The target is FprA, an A-type flavoprotein from Archaea, and the sequence shown may be just one domain of it. The starting design is a 66-residue minibinder. All structures and binding effects here are predicted, not measured.

Target: MVDAVVVYSTRSGSTGRMAKAVAEGLVEGGLDVKVYDLRRSIFEDFKEELEKAKAVVVGTPTHDYMPAYEVNVLLSKMEELNVKGKIGAVFGSYGWSGEAVYEVQRRMRSLGFNVVTDPLRIIEDPDEDGLRRCRELGLAIAGKVKGEAS

Starting design: MSREELKKAIEKVVYEVIEKAFAEGNKDKYDVFLLARKRAHEEGLDGDFDLLLDVYFRLWEEFMAQ

The two are predicted to dock like this:
């Protein structure tokens, strides 16, 4: 049984390091977690976990004010899934602008996710404090999942 | 396989997928990307994601310009 799925895209590795830290927080909070790099996994690899998970956490860098292309593809495909009521959260790194995470949040809310926190943005590569914030996000999400499951 | 050979193999697969999709009336850029991505994966051609994506964008634009 999968409780949470973390899906992300990363080019330089910064968002990937955030994703790992978020997943560590989810696991520390007692959840069964699956983590997928959208640049290495096809949709069929994780579709069923997305449908079963109680929480979906999406990570993206910002490319030209927009999420990574494969994140946009994911969001479009999730229109075909039953995601209403699932807990949602968004994180990402950015260099020039960080608008991508807010667009992802908006899209997830329109799909029916309960997006429970503001997106977590970290400028460039996360330092130790940035990684701590990512772990704290994971812990917070796990608390909400366990609160809904009781 | 050389990068040039890989690029040509990707181009063939992606071209065929987009051509078939357009012939069936499917011009959903995101949906057709997933079809092309799956086909490339099945043939072991998706290890260089950026190359796959660059080829897809270029061929997509060529089909849309017709």
């Amino acid at each position: 049984m999968v409780d949470a799925v973390v899906v992300y895209s990363t080019r330089s590795g910064s968002t990937g390091r955030m994703a790992k830290a978020v997943a560590e927080g989810l696991v520390e909070g007692g959840l069964d977690v699956k983590v997928y790099d959208l640049r290495r996994s096809i949709f069929e690899d994780f579709k069923e976990e997305l449908e079963k998970a109680k929480a979906v956490v999406v990570g993206t860098p910002t490319h030209d004010y927009m999420p990574a292309y494969e994140v946009n593809v994911l969001l479009s495909k999730m229109e075909e899934l039953n995601v209403k009521g699932k807990i949602g959260a968004v994180f990402g790194s950015y260099g020039w602008s960080g608008e991508a995470v807010y667009e992802v949040q908006r899209r997830m809310r329109s799909l029916g996710f309960n997006v429970v926190t503001d997106p977590l943005r970290i400028i460039e590569d996360p330092d130790e404090d940035g990684l701590r914030r990512c772990r704290e996000l994971g812990l917070a999400i796990a608390g909400k999942v366990k609160g809904e499951a009781s | 396989m050389s990068r040039e050979e890989l690029k040509k193999a990707i181009e063939k697969v992606v071209y065929e997928v987009i051509e078939k999709a357009f012939a069936e009336g499917n011009k959903d850029k995101y949906d057709v990307f997933l079809l092309a991505r799956k086909r490339a994966h099945e043939e072991g051609l998706d290890g260089d994601f950026d190359l796959l994506l660059d080829v897809y964008f270029r061929l997509w634009e060529e089909f849309m310009a017709q």

The binder sits on the target using its second and third helices. Its Tyr30, Phe33, Leu34, Leu53 and Phe57 cover a helical patch around target Tyr69 and Val73. Binder Arg37 and His41 meet the target loop running from Leu38 to Ile42, while binder Asp31 and Asp50 form salt bridges with target Lys77 and Arg39, respectively.

Each candidate is compared with the baseline, the best design so far. Edits are always to the binder.

## Candidate 1

Tyr30, in helix 2, lies against target Tyr69, Asn72, Val73 and Ser76. What does Tyr30→Trp do?

Result: Predicted affinity falls sharply, and the edit is dropped. No reliable bound structure emerges, so crowding by the larger ring is only a guess.

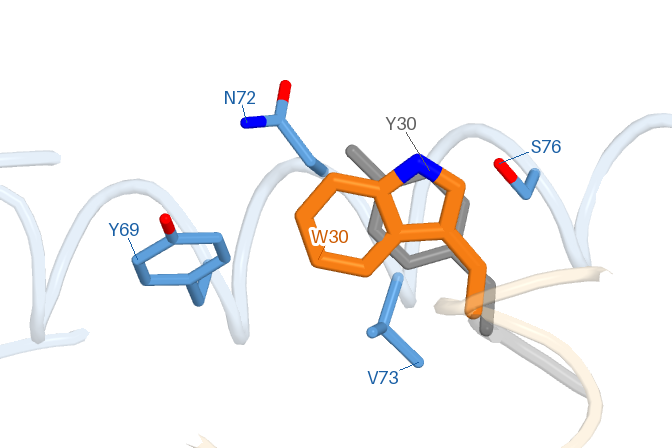
Tyr30→Trp beside target Tyr69, Asn72, Val73 and Ser76, with the old side chain gray, the new one orange and target residues blue. Dashes in these pictures mark polar contacts in a single prediction; the description keeps to bonds found in a majority of the models.

## Candidate 2

Lys38, also in helix 2, touches target Glu44. How does Lys38→Val fare?

Result: It ranks far lower, with no dependable placement on the target. Valine lacks lysine's reach and charge and is less suited to a helix, any of which could matter.

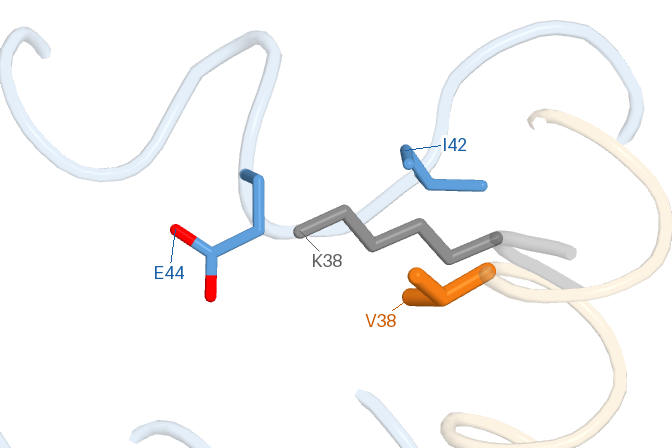
Lys38→Val near target Ile42 and Glu44.

## Candidate 3

In helix 3, Leu53 rests on target Tyr69. What follows from Leu53→Tyr?

Result: Predicted affinity decreases steeply, and the binding mode becomes uncertain. A rigid aromatic ring may not fit the space leucine fills.

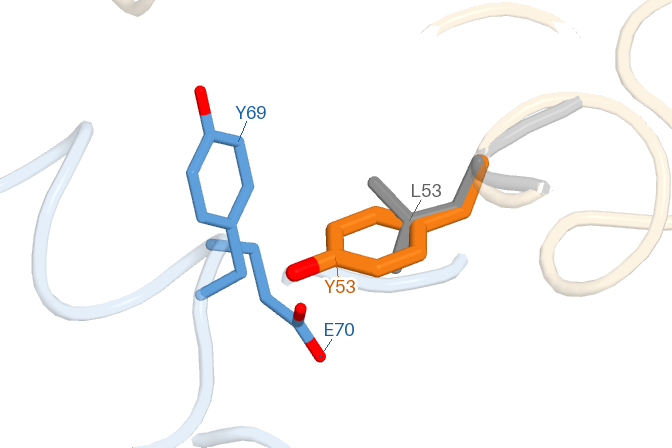
Leu53→Tyr overlaid on the earlier design's pose, with target Tyr69 and Glu70.

## Candidate 4

Leu34, in helix 2, contacts target Val73 and Lys77. What is the effect of Leu34→Ile?

Result: The ranking is essentially unchanged, so the starting design remains the baseline. Isoleucine keeps the same partners, as might be expected of a similar side chain, though binder Lys38 loses touch with target Glu44.

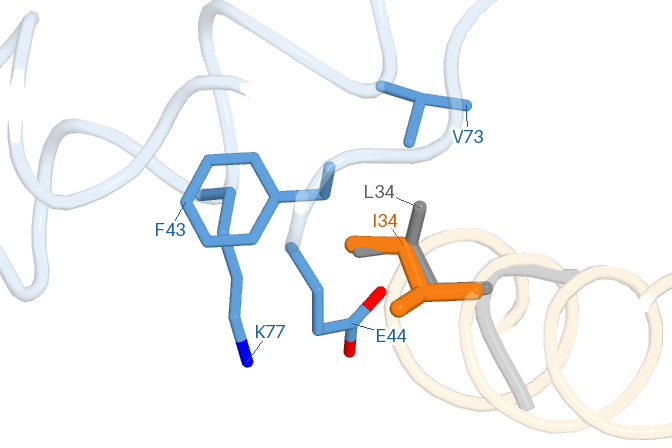
Leu34→Ile among target Phe43, Glu44, Val73 and Lys77.

## Candidate 5

From helix 2, Arg37 hydrogen-bonds to the backbone of target Leu38, Arg39 and Ser41 and leans on Ile42. What happens with Arg37→His?

Result: Predicted affinity rises, and His37 enters the baseline. Histidine retains the Ile42 contact but gives up the hydrogen bonds, so the contacts do not explain the gain. Possibly a compact, mostly neutral ring is easier to accommodate beside a loop that carries its own arginines.

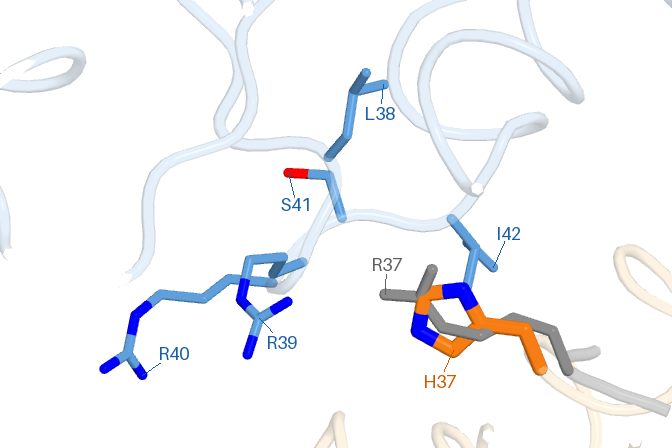
Arg37→His beside target Leu38, Arg39, Arg40, Ser41 and Ile42.

## Candidate 6

Phe49, in helix 3, lies against target Arg39 and Glu70. Where does Phe49→Glu rank?

Result: Far lower, and the complex cannot be modelled with confidence. Glutamate removes a broad nonpolar surface and may put negative charge too near target Glu70.

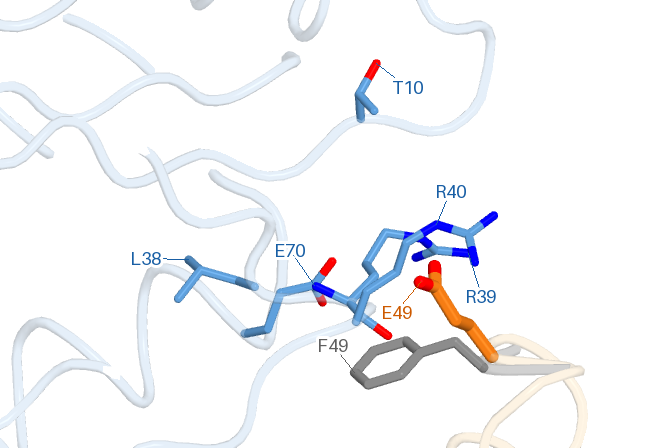
Phe49→Glu overlaid on the earlier design's pose, with target Thr10, Leu38, Arg39, Arg40 and Glu70.

## Candidate 7

Tyr30 spans target Tyr69, Asn72, Val73 and Ser76. What comes of Tyr30→Glu?

Result: Predicted affinity holds about level, and Tyr30 stays. Glutamate still touches Tyr69 and Val73, loses Asn72 and hydrogen-bonds to Ser76. That bond may make up for the missing ring.

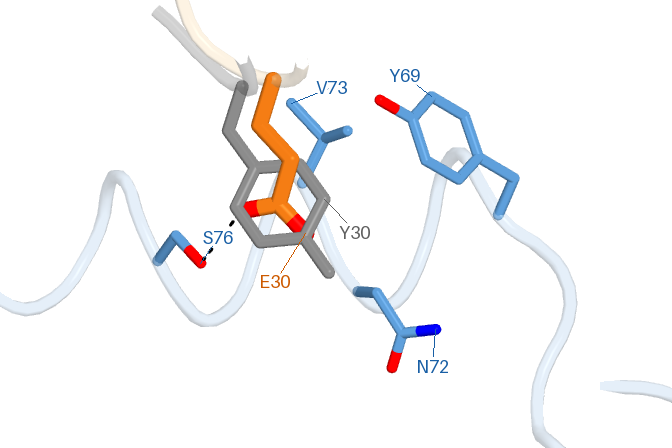
Tyr30→Glu with target Tyr69, Asn72, Val73 and Ser76.

## Candidate 8

How does Phe49→His alter the binder's fit against target Arg39 and Glu70, the neighbors of the phenyl ring?

Result: Predicted affinity decreases, and Phe49 is retained. Histidine stays against Arg39 and adds a hydrogen bond to Glu70. Taken with the glutamate variant, this suggests that a nonpolar ring is worth more here than a polar interaction.

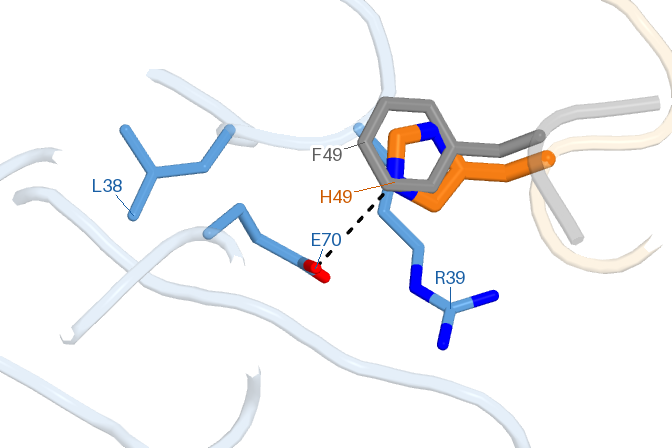
Phe49→His near target Leu38, Arg39 and Glu70.

## Candidate 9

Phe57, in helix 3, touches target Tyr69. What does adding a hydroxyl through Phe57→Tyr do?

Result: The candidate ranks about even and is not adopted. Tyr57 makes no consistent contact with the target, hinting that the phenylalanine ring contributes little.

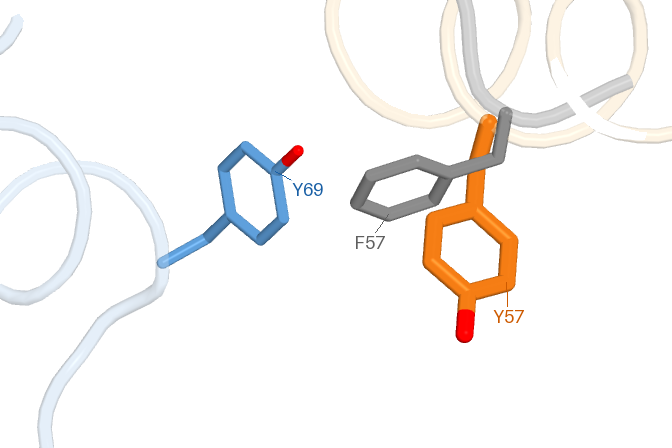
Phe57→Tyr beside target Tyr69.

## Candidate 10

With His37 in the baseline, what does Tyr30→Trp do at the site lined by target Tyr69, Asn72, Val73 and Ser76?

Result: It ranks lower, and tyrosine stays. Tryptophan reaches the same residues, but binder Leu34 loses a contact it has with target Phe43 in this baseline. The bulkier ring may nudge helix 2 out of place.

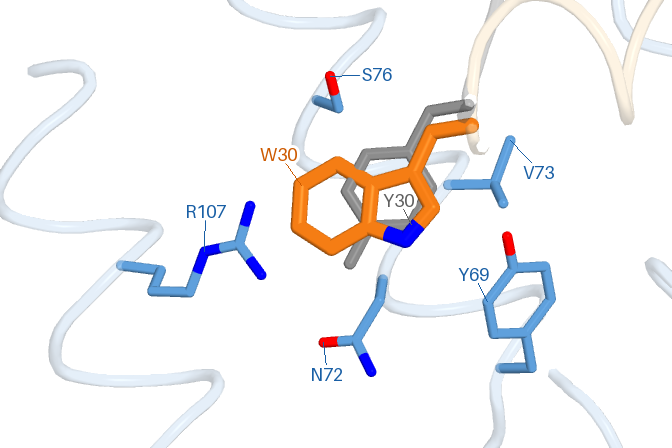
Tyr30→Trp with target Tyr69, Asn72, Val73, Ser76 and Arg107.

## Candidate 11

Phe33, in helix 2, sits against target Tyr69 and Val73. How does Phe33→Ile compare?

Result: Predicted affinity falls a long way. Isoleucine keeps Val73 but no longer reaches Tyr69, and the contact between binder Lys38 and target Glu44 disappears. Losing the ring-to-ring contact with Tyr69 is the likelier cause.

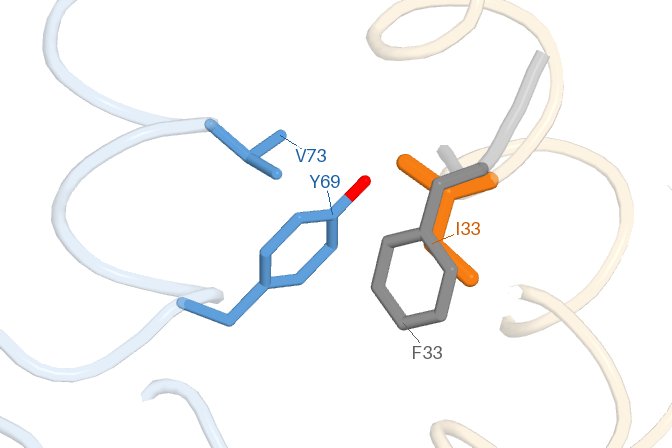
Phe33→Ile next to target Tyr69 and Val73.

## Candidate 12

His37 rests against Ile42 in the target loop. What is the outcome of His37→Trp?

Result: This candidate ranks far lower. Tryptophan spreads over target Arg39, Arg40, Ser41 and Ile42, while binder Lys38 parts from target Glu44. Wider contact need not mean a better fit, and the large ring may wedge the surfaces apart.

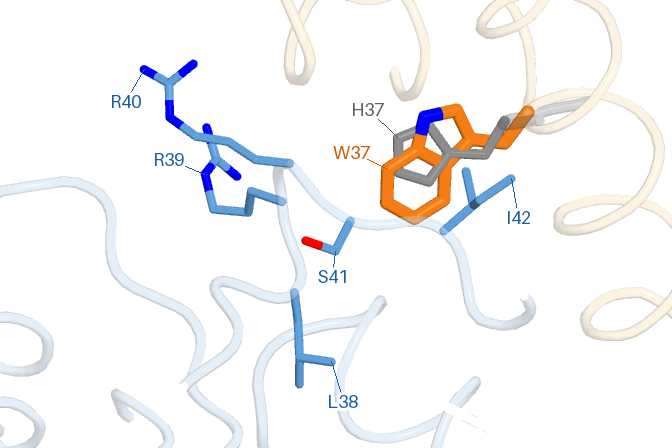
His37→Trp along target Leu38, Arg39, Arg40, Ser41 and Ile42.

## Candidate 13

Tyr56, in helix 3, only grazes target Tyr69. What happens with Tyr56→Lys?

Result: There is a large decrease in predicted affinity, and no trustworthy bound arrangement. So slight a contact does not account for this. Tyr56 may instead help hold the binder's own helices in position.

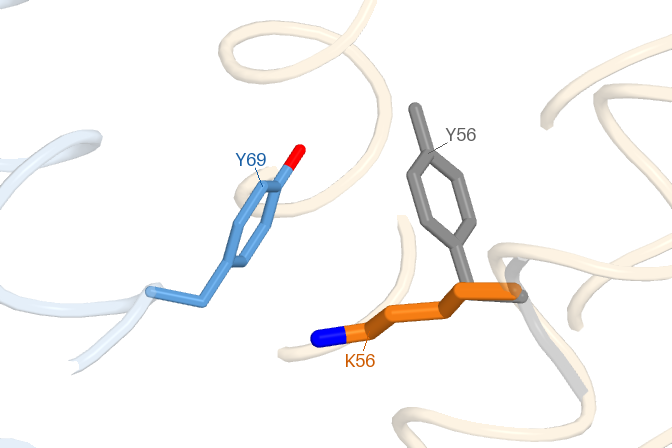
Tyr56→Lys overlaid on the earlier design's pose, with target Tyr69.

## Candidate 14

His37 has target Ile42 as its partner. How does the design respond to His37→Val?

Result: Predicted affinity falls steeply, leaving the binder's placement unresolved. Valine may be too short for the loop or may unsettle the helix. Of the residues tried here, the medium-sized histidine appears to fit best.

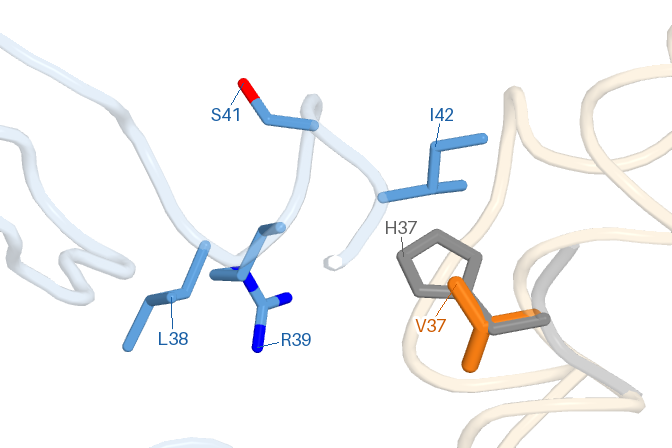
His37→Val overlaid on the earlier design's pose, with target Leu38, Arg39, Ser41 and Ile42.

## Candidate 15

In the current baseline, Leu34 contacts target Phe43, Val73 and Lys77. What does Leu34→Asp do?

Result: Predicted affinity increases, and Asp34 joins His37 in the baseline. Aspartate gives up Phe43 and Val73 but stays against Lys77 and forms a salt bridge with it. This charge pairing, which neither leucine nor isoleucine offers, probably outweighs the lost nonpolar contacts and a lapse in the contact between binder Lys38 and target Glu44.

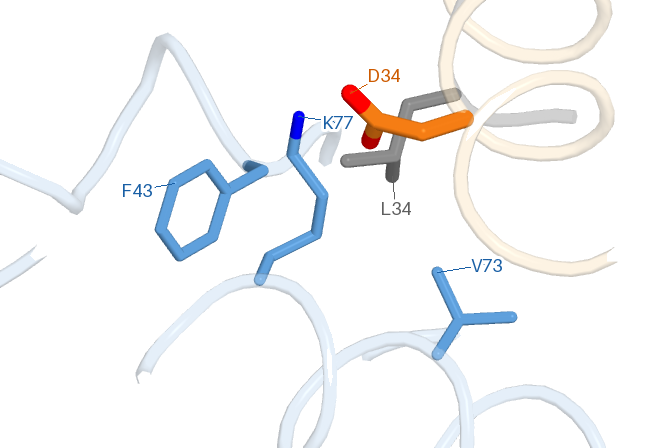
Leu34→Asp with target Phe43, Val73 and Lys77.

## Candidate 16

Phe57 lies beside target Tyr69. Where does Phe57→Ile place the design?

Result: It ranks higher, and Ile57 is carried forward. Isoleucine touches Tyr69 too, so the contacts alone do not explain the difference. A compact aliphatic side chain may settle there more easily than either aromatic ring.

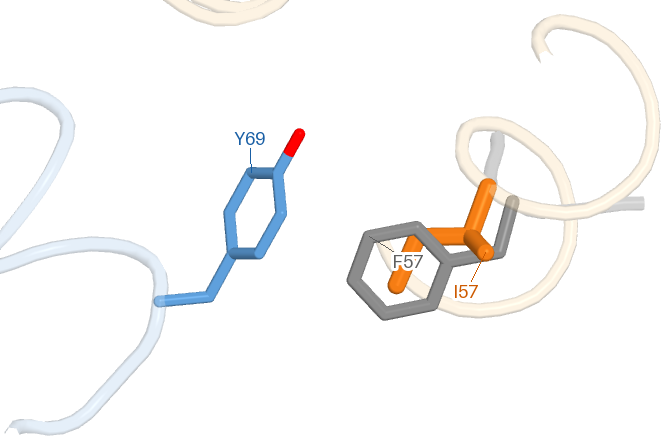
Phe57→Ile beside target Tyr69.

## The final design

The best design overall carries Leu34→Asp + Arg37→His + Phe57→Ile and ranks far higher than the start. Its interface is predicted with confidence, and in it binder Lys38 touches target Ile42 and forms a salt bridge with Glu44.

Final design: MSREELKKAIEKVVYEVIEKAFAEGNKDKYDVFDLAHKRAHEEGLDGDFDLLLDVYIRLWEEFMAQ

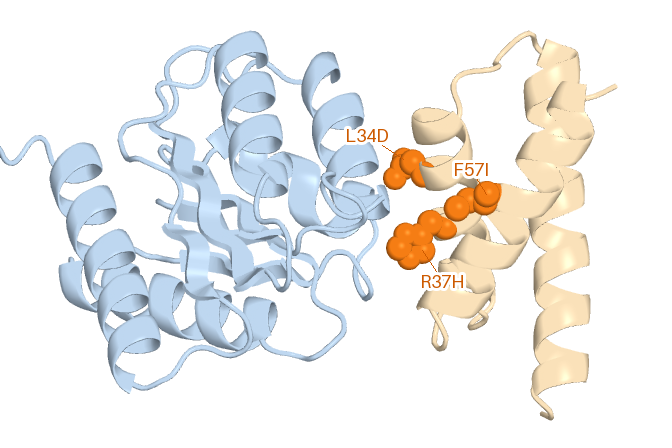
The whole final complex, with the target pale blue, the binder pale orange and the side chains that differ from the start as orange spheres.

## What this target wants

The predictions favor a close-fitting, largely nonpolar cover over target Tyr69 and Val73. On the binder, that means the aromatic Phe33, the aliphatic Leu53 and Ile57, and Tyr30, where glutamate does about as well. Tyr56 is worth keeping despite its marginal contact.

Around this patch, the favored design matches the target's charges, with binder Asp31 and Asp34 facing target Lys77, binder Lys38 facing target Glu44, and binder Asp50 facing target Arg39. Of the acidic residues, only Asp34 is tested by an edit. At the target loop, the predictions prefer histidine at binder position 37 against Ile42, and a nonpolar ring at binder position 49 against Arg39 and the neighboring helix's Glu70.

In the binder, they argue against bulky replacements (tryptophan at 30 or 37, tyrosine at 53), short branched ones (isoleucine at 33, valine at 37 or 38), and polar substitutes for the rings at 49 and 56. A new hydrogen bond or a wider contact area is not, by itself, enough to raise predicted affinity.